Biochemist: The target is a family 2 glycosyl transferase from Alphaproteobacteria, possibly just one domain, and the design is an 88-residue minibinder.

Target: MQGTMDYPNLTSFIKSEGCSLAKGPIALLFIEDDVEVETTLDHHLNLGFKQIIVLAKSLPDVDEDTLTQVTTVDVDTFADDRVERTVNTLMPHMAGAWVYVGFNAEYLFFPFSSSRSVAELLAFHTEERRGSMLTYVGDLYACDLNADPTGVNVDDAYLDRAGYYALARLDQPTHQPLERQLNFYGGLKWRYDEFVPYERRRIDRMALFLAKQDLVMQEQFLFSDPEYNTYSCPWHNNITAAVASFRTAKALKRNPTSSKQIGDFRWFNSVRFSWTDQQYLDLGLIEPRQRF

Starting design: MEELFERAIRAYAEGDERAFYSYALRFLRELARARGMEVNDVGNFFFDAIEELFERFGREKAAEELREYIYDAEALREAVRRWRERFA

A model of the two together, with the target as the first chain:
Amino acid sequence: MQGTMDYPNLTSFIKSEGCSLAKGPIALLFIEDDVEVETTLDHHLNLGFKQIIVLAKSLPDVDEDTLTQVTTVDVDTFADDRVERTVNTLMPHMAGAWVYVGFNAEYLFFPFSSSRSVAELLAFHTEERRGSMLTYVGDLYACDLNADPTGVNVDDAYLDRAGYYALARLDQPTHQPLERQLNFYGGLKWRYDEFVPYERRRIDRMALFLAKQDLVMQEQFLFSDPEYNTYSCPWHNNITAAVASFRTAKALKRNPTSSKQIGDFRWFNSVRFSWTDQQYLDLGLIEPRQRF
Amino acid sequence: MEELFERAIRAYAEGDERAFYSYALRFLRELARARGMEVNDVGNFFFDAIEELFERFGREKAAEELREYIYDAEALREAVRRWRERFA
């Protein structure tokens, strides 16, 4: 019974549940490998997503109680365009719902997320007539790469607290700055940029968006509607959500070239990760209540 | 490079941690590349040094001492080497 998913493909999922997709919030979780799948699911279940859709080619053993709370769909998660293709296929069926897109070993944090649901966060955002929420990826990594050669250990994790810098996103034909659009850089992708292709070095992500019929997700979490690609706050001061992620660390340790050159991810700006939204607030990495 | 450094120093002195990291990260990348050094090593030295020098001397003297590493590549390499030995 290896690899048994609730649905063998997106088409069968849509036929069965397309008309009844929750009004949100929906989490789309792409499973790229066996790393920390259970903790990813548990974290996002605890945030109060009405529906969690797990997109994977196969799954490791996950607790049965957790599996009954999610929907699993067989999707080729190794294709380069798997995220935008999946999101765009589902987009018309999710219209009117807020959607989170993330990967295994990534964890969404926002102010008061220990006591408030993601639906409560998004209700205020919807009243401001904005269809997306800027997040950024904060890097997590294991304390001891000898004990944890994959770079991942949820029980002994460090957060890279150095933050980010932002540069105006440029319109390619004109080279003029796009209004209120920024590329964010920092973390491990900045520290080890010799191992990261230039086009993949951004850490900003419109990871939360309000689905609508004709919306198209483009590469790297950008959208066909330019307003979805803008941020809602003054420069650098009002990021209300972050994605804590082992994804860059595990990628660097999986690549033989970078793995051989990286013996420890810790540096002066590493802090032990407390798994709380309060730590993000205390460090000034996210802002309470002033998303607009 | 020098503009980013001056903005980082100002932000640090004013307690604006967000602005400090924004300017410091860009400065350190430029400095490391200009000297053929690893940004992680230059950054470890710089973040440790700015904290110590501001504590001991305040803004003007700390900035003056740190600025010399922009212009004296051998001093920077030696300072980074000493920092690495303390934490090896």
């Amino acid at each position: 019974m290896q690899g048994t998913m609730d649905y063998p493909n997106l088409t069968s999922f849509i036929k069965s549940e397309g008309c009844s997709l929750a009004k949100g919030p929906i989490a789309l979780l792409f499973i790229e490998d066996d790393v920390e799948v259970e903790t990813t699911l548990d974290h996002h279940l605890n945030l109060g997503f009405k529906q969690i859709i797990v997109l994977a080619k196969s799954l490791p053993d996950v607790d049965e109680d957790t599996l009954t709370q999610v929907t699993t769909v067989d999707v080729d998660t190794f294709a380069d365009d798997r995220v935008e293709r999946t999101v765009n296929t589902l987009m018309p069926h999710m219209a009117g719902a807020w959607v989170y897109v993330g990967f295994n070993a990534e964890y969404l944090f926002f102010p008061f997320s220990s006591s408030r649901s993601v639906a409560e966060l998004l209700a205020f955002h919807t009243e401001e007539r904005r269809g997306s929420m800027l997040t950024y990826v904060g890097d997590l990594y294991a304390c001891d790469l000898n004990a944890d050669p994959t770079g991942v250990n949820v029980d002994d994790a460090y957060l890279d607290r150095a933050g980010y810098y932002a540069l105006a996103r440029l319109d390619q034909p004109t080279h003029q700055p796009l209004e209120r659009q920024l590329n964010f850089y920092g973390g491990l992708k900045w520290r080890y940029d010799e191992f990261v292709p230039y086009e993949r070095r951004r850490i900003d992500r419109m990871a939360l968006f309000l689905a609508k019929q004709d919306l198209v997700m483009q590469e790297q979490f950008l959208f066909s509607d330019p307003e979805y690609n803008t941020y809602s706050c003054p420069w650098h001061n009002n990021i209300t959500a972050a994605v804590a992620s082992f994804r860059t660390a595990k990628a660097l340790k999986r690549n033989p070239t970078s793995s051989k050159q990286i013996g420890d991810f810790r540096w002066f700006n590493s802090v032990r990760f407390s798994w709380t939204d309060q730590q993000y607030l205390d460090l000034g990495l996210i802002e309470p209540r002033q998303r607009f | 490079m020098e503009e980013l450094f001056e903005r980082a120093i100002r932000a640090y002195a004013e307690g604006d941690e967000r602005a400090f990291y924004s300017y410091a990260l860009r400065f350190l990348r430029e400095l490391a590349r200009a000297r053929g050094m690893e940004v992680n090593d230059v950054g470890n030295f710089f973040f440790d040094a700015i904290e110590e020098l501001f504590e001991r001397f305040g803004r003007e003297k700390a900035a003056e001492e740190l600025r010399e590493y922009i212009y004296d590549a051998e001093a920077l390499r030696e300072a980074v080497r000493r920092w690495r030995e303390r934490f090896a």

What is the site like?

Structural biologist: It combines the target's aromatic Tyr164, Tyr165, Trp190, Trp267 and Phe268 with charged Arg161, Arg191 and Asp193. The binder meets it with its second helix, including positions 17 to 33, and its third, including 39 to 51. Every structure and outcome here is a computational prediction, not an assay result.

Biochemist: If the binder's Glu51 to Lys were the only difference from the starting design, would binding remain the same?

Structural biologist: No, it is predicted to decrease. Glu51 only grazes the target's Phe268, and lysine finds no lasting partner. The binder's Arg18 gains a salt bridge to Glu287, but its Phe47 loses Asn269 and its Asp48 loses Phe268, which may explain the drop.

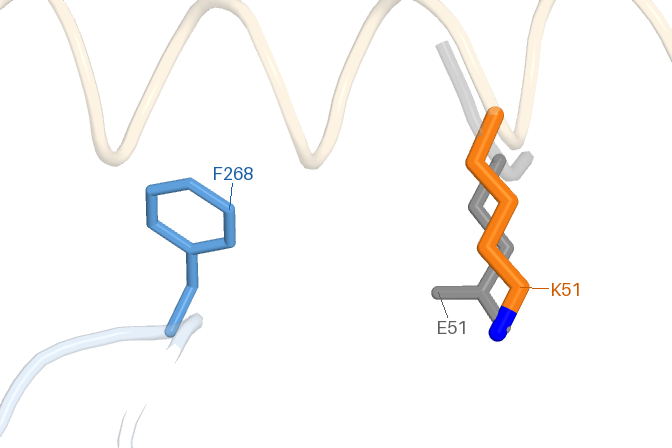
Glu51 to Lys beside Phe268, with the old side chain gray, the new one orange and target residues blue. In every panel, a dashed line is a polar contact in that particular model; only those that persist from model to model count as bonds in the text.

Biochemist: Should Arg18 to Tyr go into the affinity-maturation round?

Structural biologist: No, it seems to undermine predicted binding severely. Arg18 lies against the target's Tyr164 and hydrogen-bonds to it. The variant cannot be placed reliably, so I can only suspect that a rigid ring is a poor substitute for a flexible, charged chain.

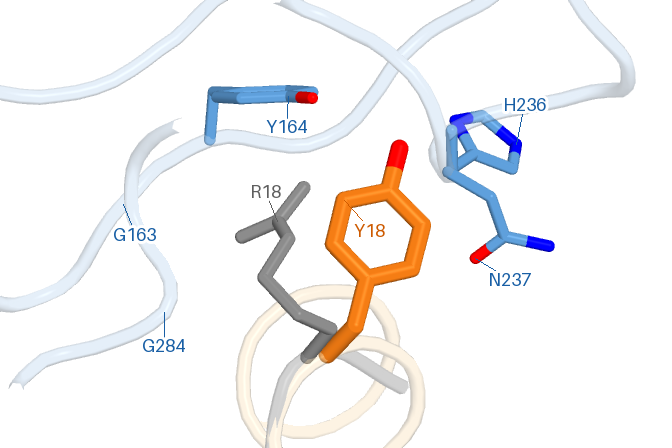
Arg18 to Tyr, overlaid on the earlier pose, near target Tyr164 and Gly284.

Biochemist: Which direction does affinity move with Glu17 to Asp?

Structural biologist: Upward, in the prediction, making this variant the running best. Glu17 forms a salt bridge with the target's Arg161, while the shorter aspartate holds no stable contact. The bridge appears dispensable, but the contacts don't explain the gain.

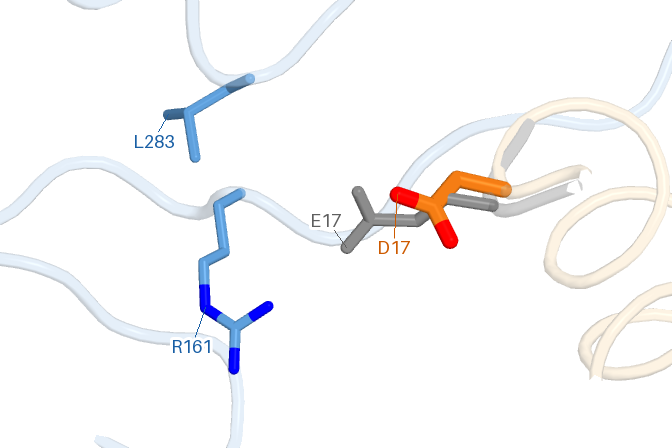
Glu17 to Asp near target Arg161 and Leu283.

Biochemist: Might you tell me whether Asp48 to Trp makes this a weaker binder?

Structural biologist: Not weaker; it is predicted to be stronger, and joins Asp17 in the running best. Both side chains rest against the target's Phe268, but a broad indole probably suits that ring better than a carboxylate does. The binder's Arg29 also gains packing against Trp190, while its Tyr21 loses Gly163.

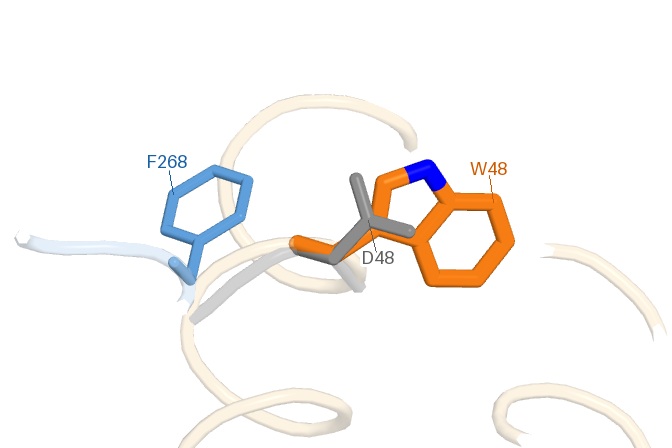
Asp48 to Trp beside target Phe268.

Biochemist: If Tyr21 to His were the only difference from the running best, would binding hold?

Structural biologist: No, modelled binding falls sharply. Tyr21 sits against the target's Ala162 and hydrogen-bonds to Asn269. Histidine, perhaps too short, merely brushes Arg161 and Asn269. The binder also loses hydrogen bonds to the backbone of Trp190 and Arg191, and a salt bridge to Asp193.

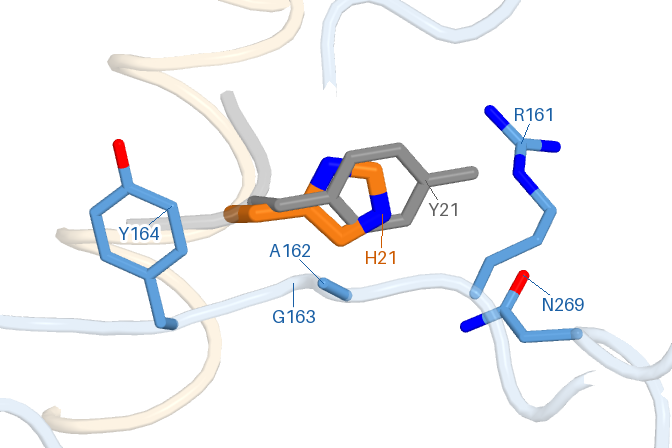
Tyr21 to His near target Arg161, Ala162 and Asn269.

Biochemist: Does Asn44 to Trp belong in the maturation round?

Structural biologist: No, it is expected to weaken binding greatly. Asn44 nestles against the target's Trp267 and hydrogen-bonds to the backbone of Phe268. Tryptophan touches both but loses that bond, and the binder's Asn40 loses its bond to the Arg191 backbone. Extra aromatic surface apparently cannot replace a well-placed amide.

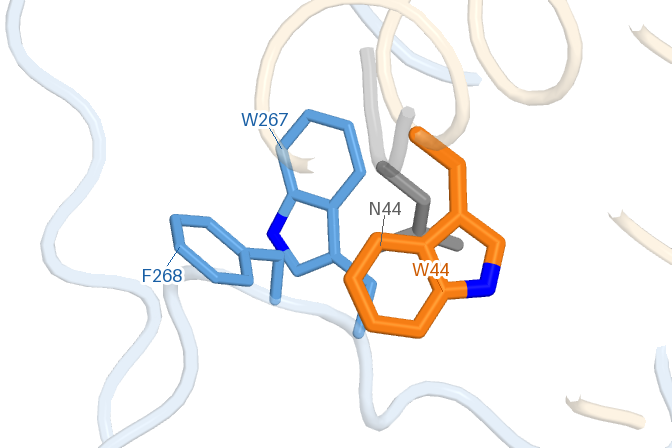
Asn44 to Trp beside target Trp267 and Phe268.

Biochemist: Which way does affinity go with Arg18 to Val?

Structural biologist: Steeply downward, as computed. In the running best, Arg18 contacts the target's Tyr164 and hydrogen-bonds to the Gly284 backbone. Valine keeps the first contact, but its side chain cannot hydrogen-bond. The binder's Tyr21 also loses its bond to Asn269, and its Phe47 loses Trp267.

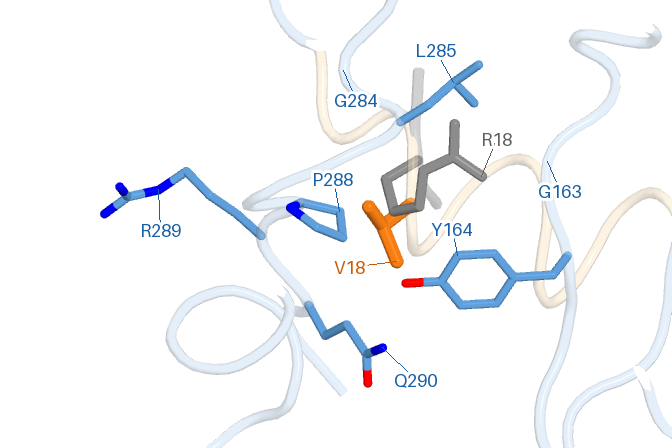
Arg18 to Val near target Tyr164 and Gly284.

Biochemist: I wonder whether Leu25 to Glu makes a weaker binder.

Structural biologist: Yes, a much weaker one by prediction. Leu25 fits among the target's Tyr164, Tyr165 and Trp190. No trustworthy arrangement emerges with glutamate, plausibly because burying a charge among those rings is costly.

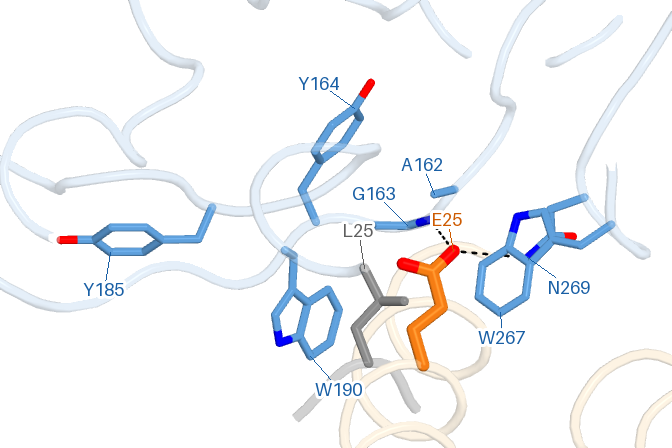
Leu25 to Glu near target Tyr164 and Trp190.

Biochemist: With Asn44 to Gly as the only change, would binding stay the same?

Structural biologist: No, a large decrease is predicted, and the binder's placement becomes uncertain. Glycine has no side chain to meet the target's Trp267 or bond to the Phe268 backbone, and it may loosen the helix. Like tryptophan, it lacks the amide this spot seems to need.

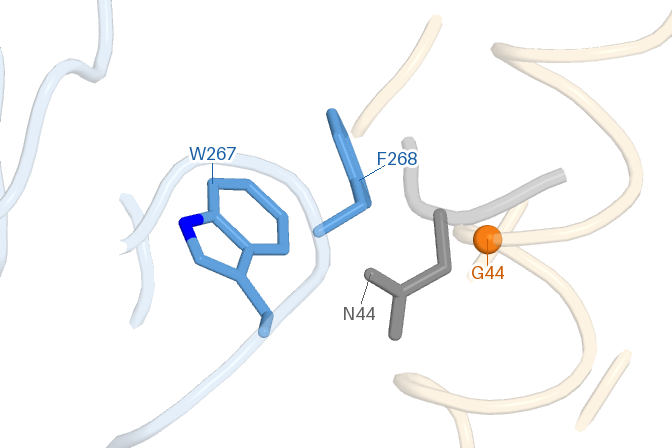
Asn44 to Gly beside target Trp267 and Phe268.

Biochemist: Should Phe47 to Tyr go forward for maturation?

Structural biologist: It's optional; predicted binding is about the same, and the running best keeps phenylalanine. Either ring lies against the target's Trp267, Phe268 and Asn269, so the hydroxyl seems tolerated without adding anything.

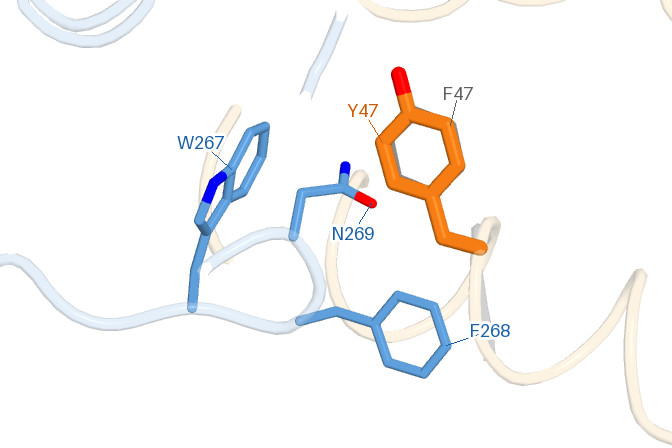
Phe47 to Tyr beside target Trp267, Phe268 and Asn269.

Biochemist: Where does Tyr21 to Phe take the affinity?

Structural biologist: Far downward, in the model. Phenylalanine retains contact with the target's Ala162 and adds Gly163, but cannot hydrogen-bond to Asn269. Since only the hydroxyl is removed, that group looks crucial here.

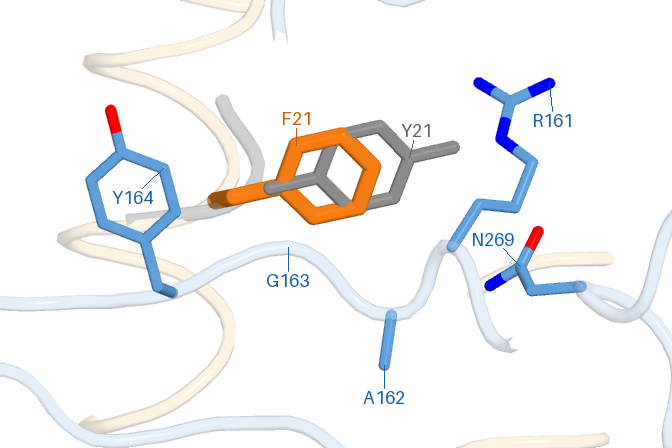
Tyr21 to Phe near target Ala162, Gly163 and Asn269.

Biochemist: Could you tell me whether Phe47 to Arg weakens the binder?

Structural biologist: Yes, the predicted weakening is large. Phe47 covers the target's Trp267, Phe268 and Asn269, whereas the arginine variant has no dependable modelled position. With tyrosine tolerated, I infer that this patch prefers an uncharged aromatic ring.

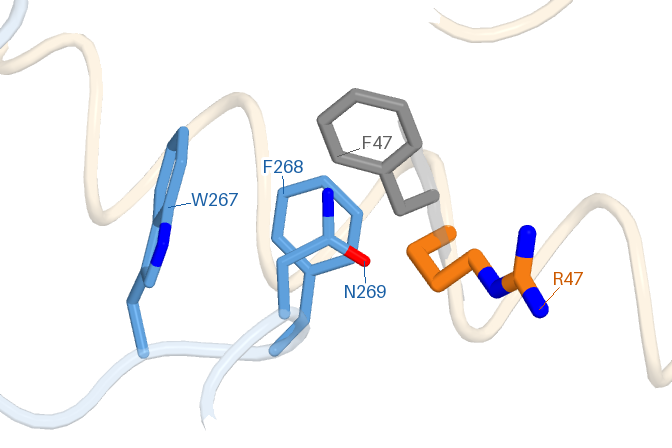
Phe47 to Arg beside target Trp267, Phe268 and Asn269.

Biochemist: If Arg18 to Thr were the sole difference, would binding be unchanged?

Structural biologist: No, it is expected to decrease, though less drastically than with tyrosine or valine. Threonine only skims the target's Asn237 and Gly284, giving up arginine's Tyr164 contact and backbone hydrogen bond. All three substitutions suggest a need for arginine's reach and hydrogen-bonding tip.

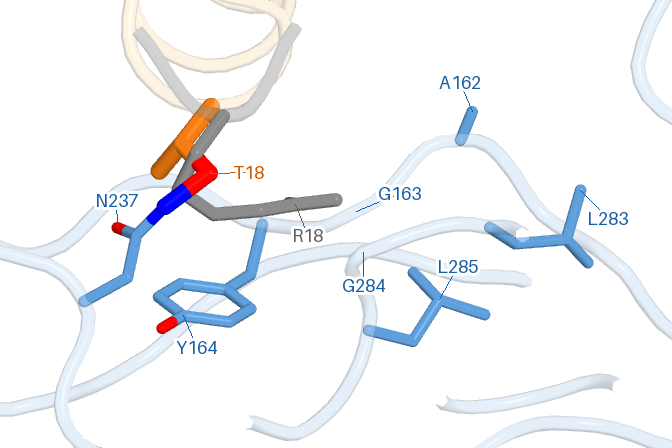
Arg18 to Thr near target Tyr164, Asn237 and Gly284.

Biochemist: Is Tyr21 to Gln one for the maturation round?

Structural biologist: No, it seems to lower predicted binding. Glutamine makes only glancing contact with the target's Ala162, Tyr164 and Asn269. Like histidine and phenylalanine, it misses tyrosine's bond to Asn269; the contacts don't show why it suffers less than they do.

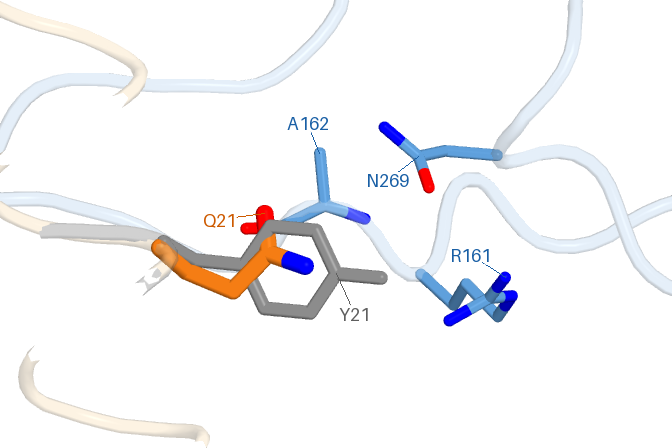
Tyr21 to Gln near target Arg161, Ala162 and Asn269.

Biochemist: Which direction does affinity move with Arg33 to Lys?

Structural biologist: Essentially nowhere in the prediction, so arginine stays. Arg33 forms a salt bridge with the target's Asp193, and lysine has no persistent contact. The bridge may matter little, perhaps because the binder's Arg29 also pairs with Asp193 in the starting design.

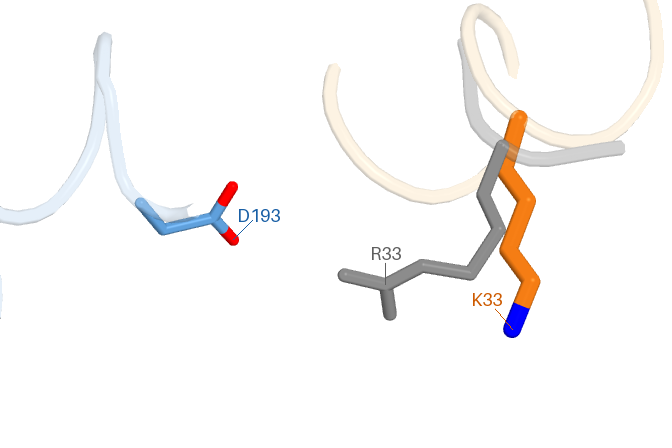
Arg33 to Lys near target Asp193.

Biochemist: I was wondering whether Glu38 to Asp gives a weaker binder.

Structural biologist: Not weaker; it is computed to be stronger, and becomes the running best. Glu38, in the loop between the two contacting helices, lies near the target's Glu194. The shorter aspartate has no regular contact, probably easing repulsion. The binder's Glu51 also gains a salt bridge to Arg161, its Leu25 gains Ala162, and its Arg18 shifts its packing from Tyr164 to Gly284.

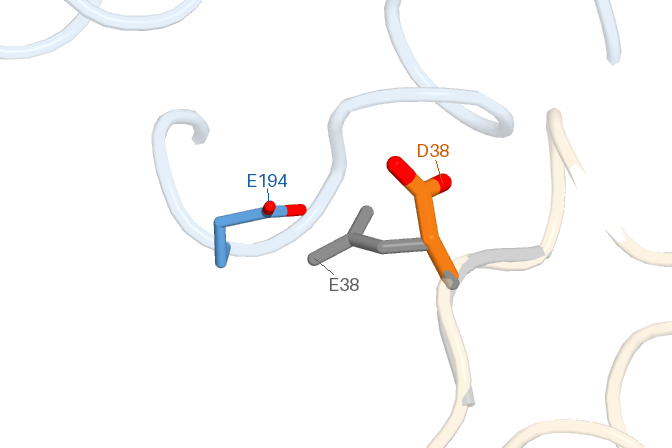
Glu38 to Asp near target Glu194.

Biochemist: Which design is best overall?

Structural biologist: The one combining Glu17 to Asp, Asp48 to Trp and Glu38 to Asp. It is predicted to bind far better than the start, with a confidently modelled interface.

Final design: MEELFERAIRAYAEGDDRAFYSYALRFLRELARARGMDVNDVGNFFFWAIEELFERFGREKAAEELREYIYDAEALREAVRRWRERFA

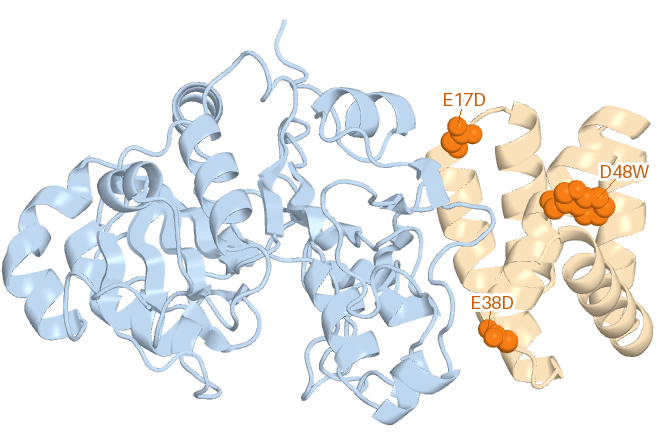
The final complex, with the target pale blue, the binder pale orange and the substituted side chains as orange spheres.

Biochemist: So what does this target want from a binder?

Structural biologist: The predictions favor nonpolar contact with its rings: leucine at binder position 25 among Tyr164, Tyr165 and Trp190, phenylalanine or tyrosine at 47 against Trp267 and Phe268, and tryptophan at 48 on Phe268.

They also favor specific hydrogen bonds: the binder's Arg18 to the target backbone around Tyr164, Tyr21 to Asn269, and Asn44 to the Phe268 backbone. The binder's Arg26, Arg29, Val39 and Asn40 contact Tyr165 or the stretch from Trp190 to Asp193, though no variant tests them.

Elsewhere on the binder, the predictions prefer aspartate to glutamate at 17 and 38, prefer glutamate to lysine at 51, and accept arginine or lysine at 33. They argue against a charge at 25 or 47, crowding the target's Glu194 with another acid, and giving up the hydrogen-bonding side chains at 18, 21 and 44.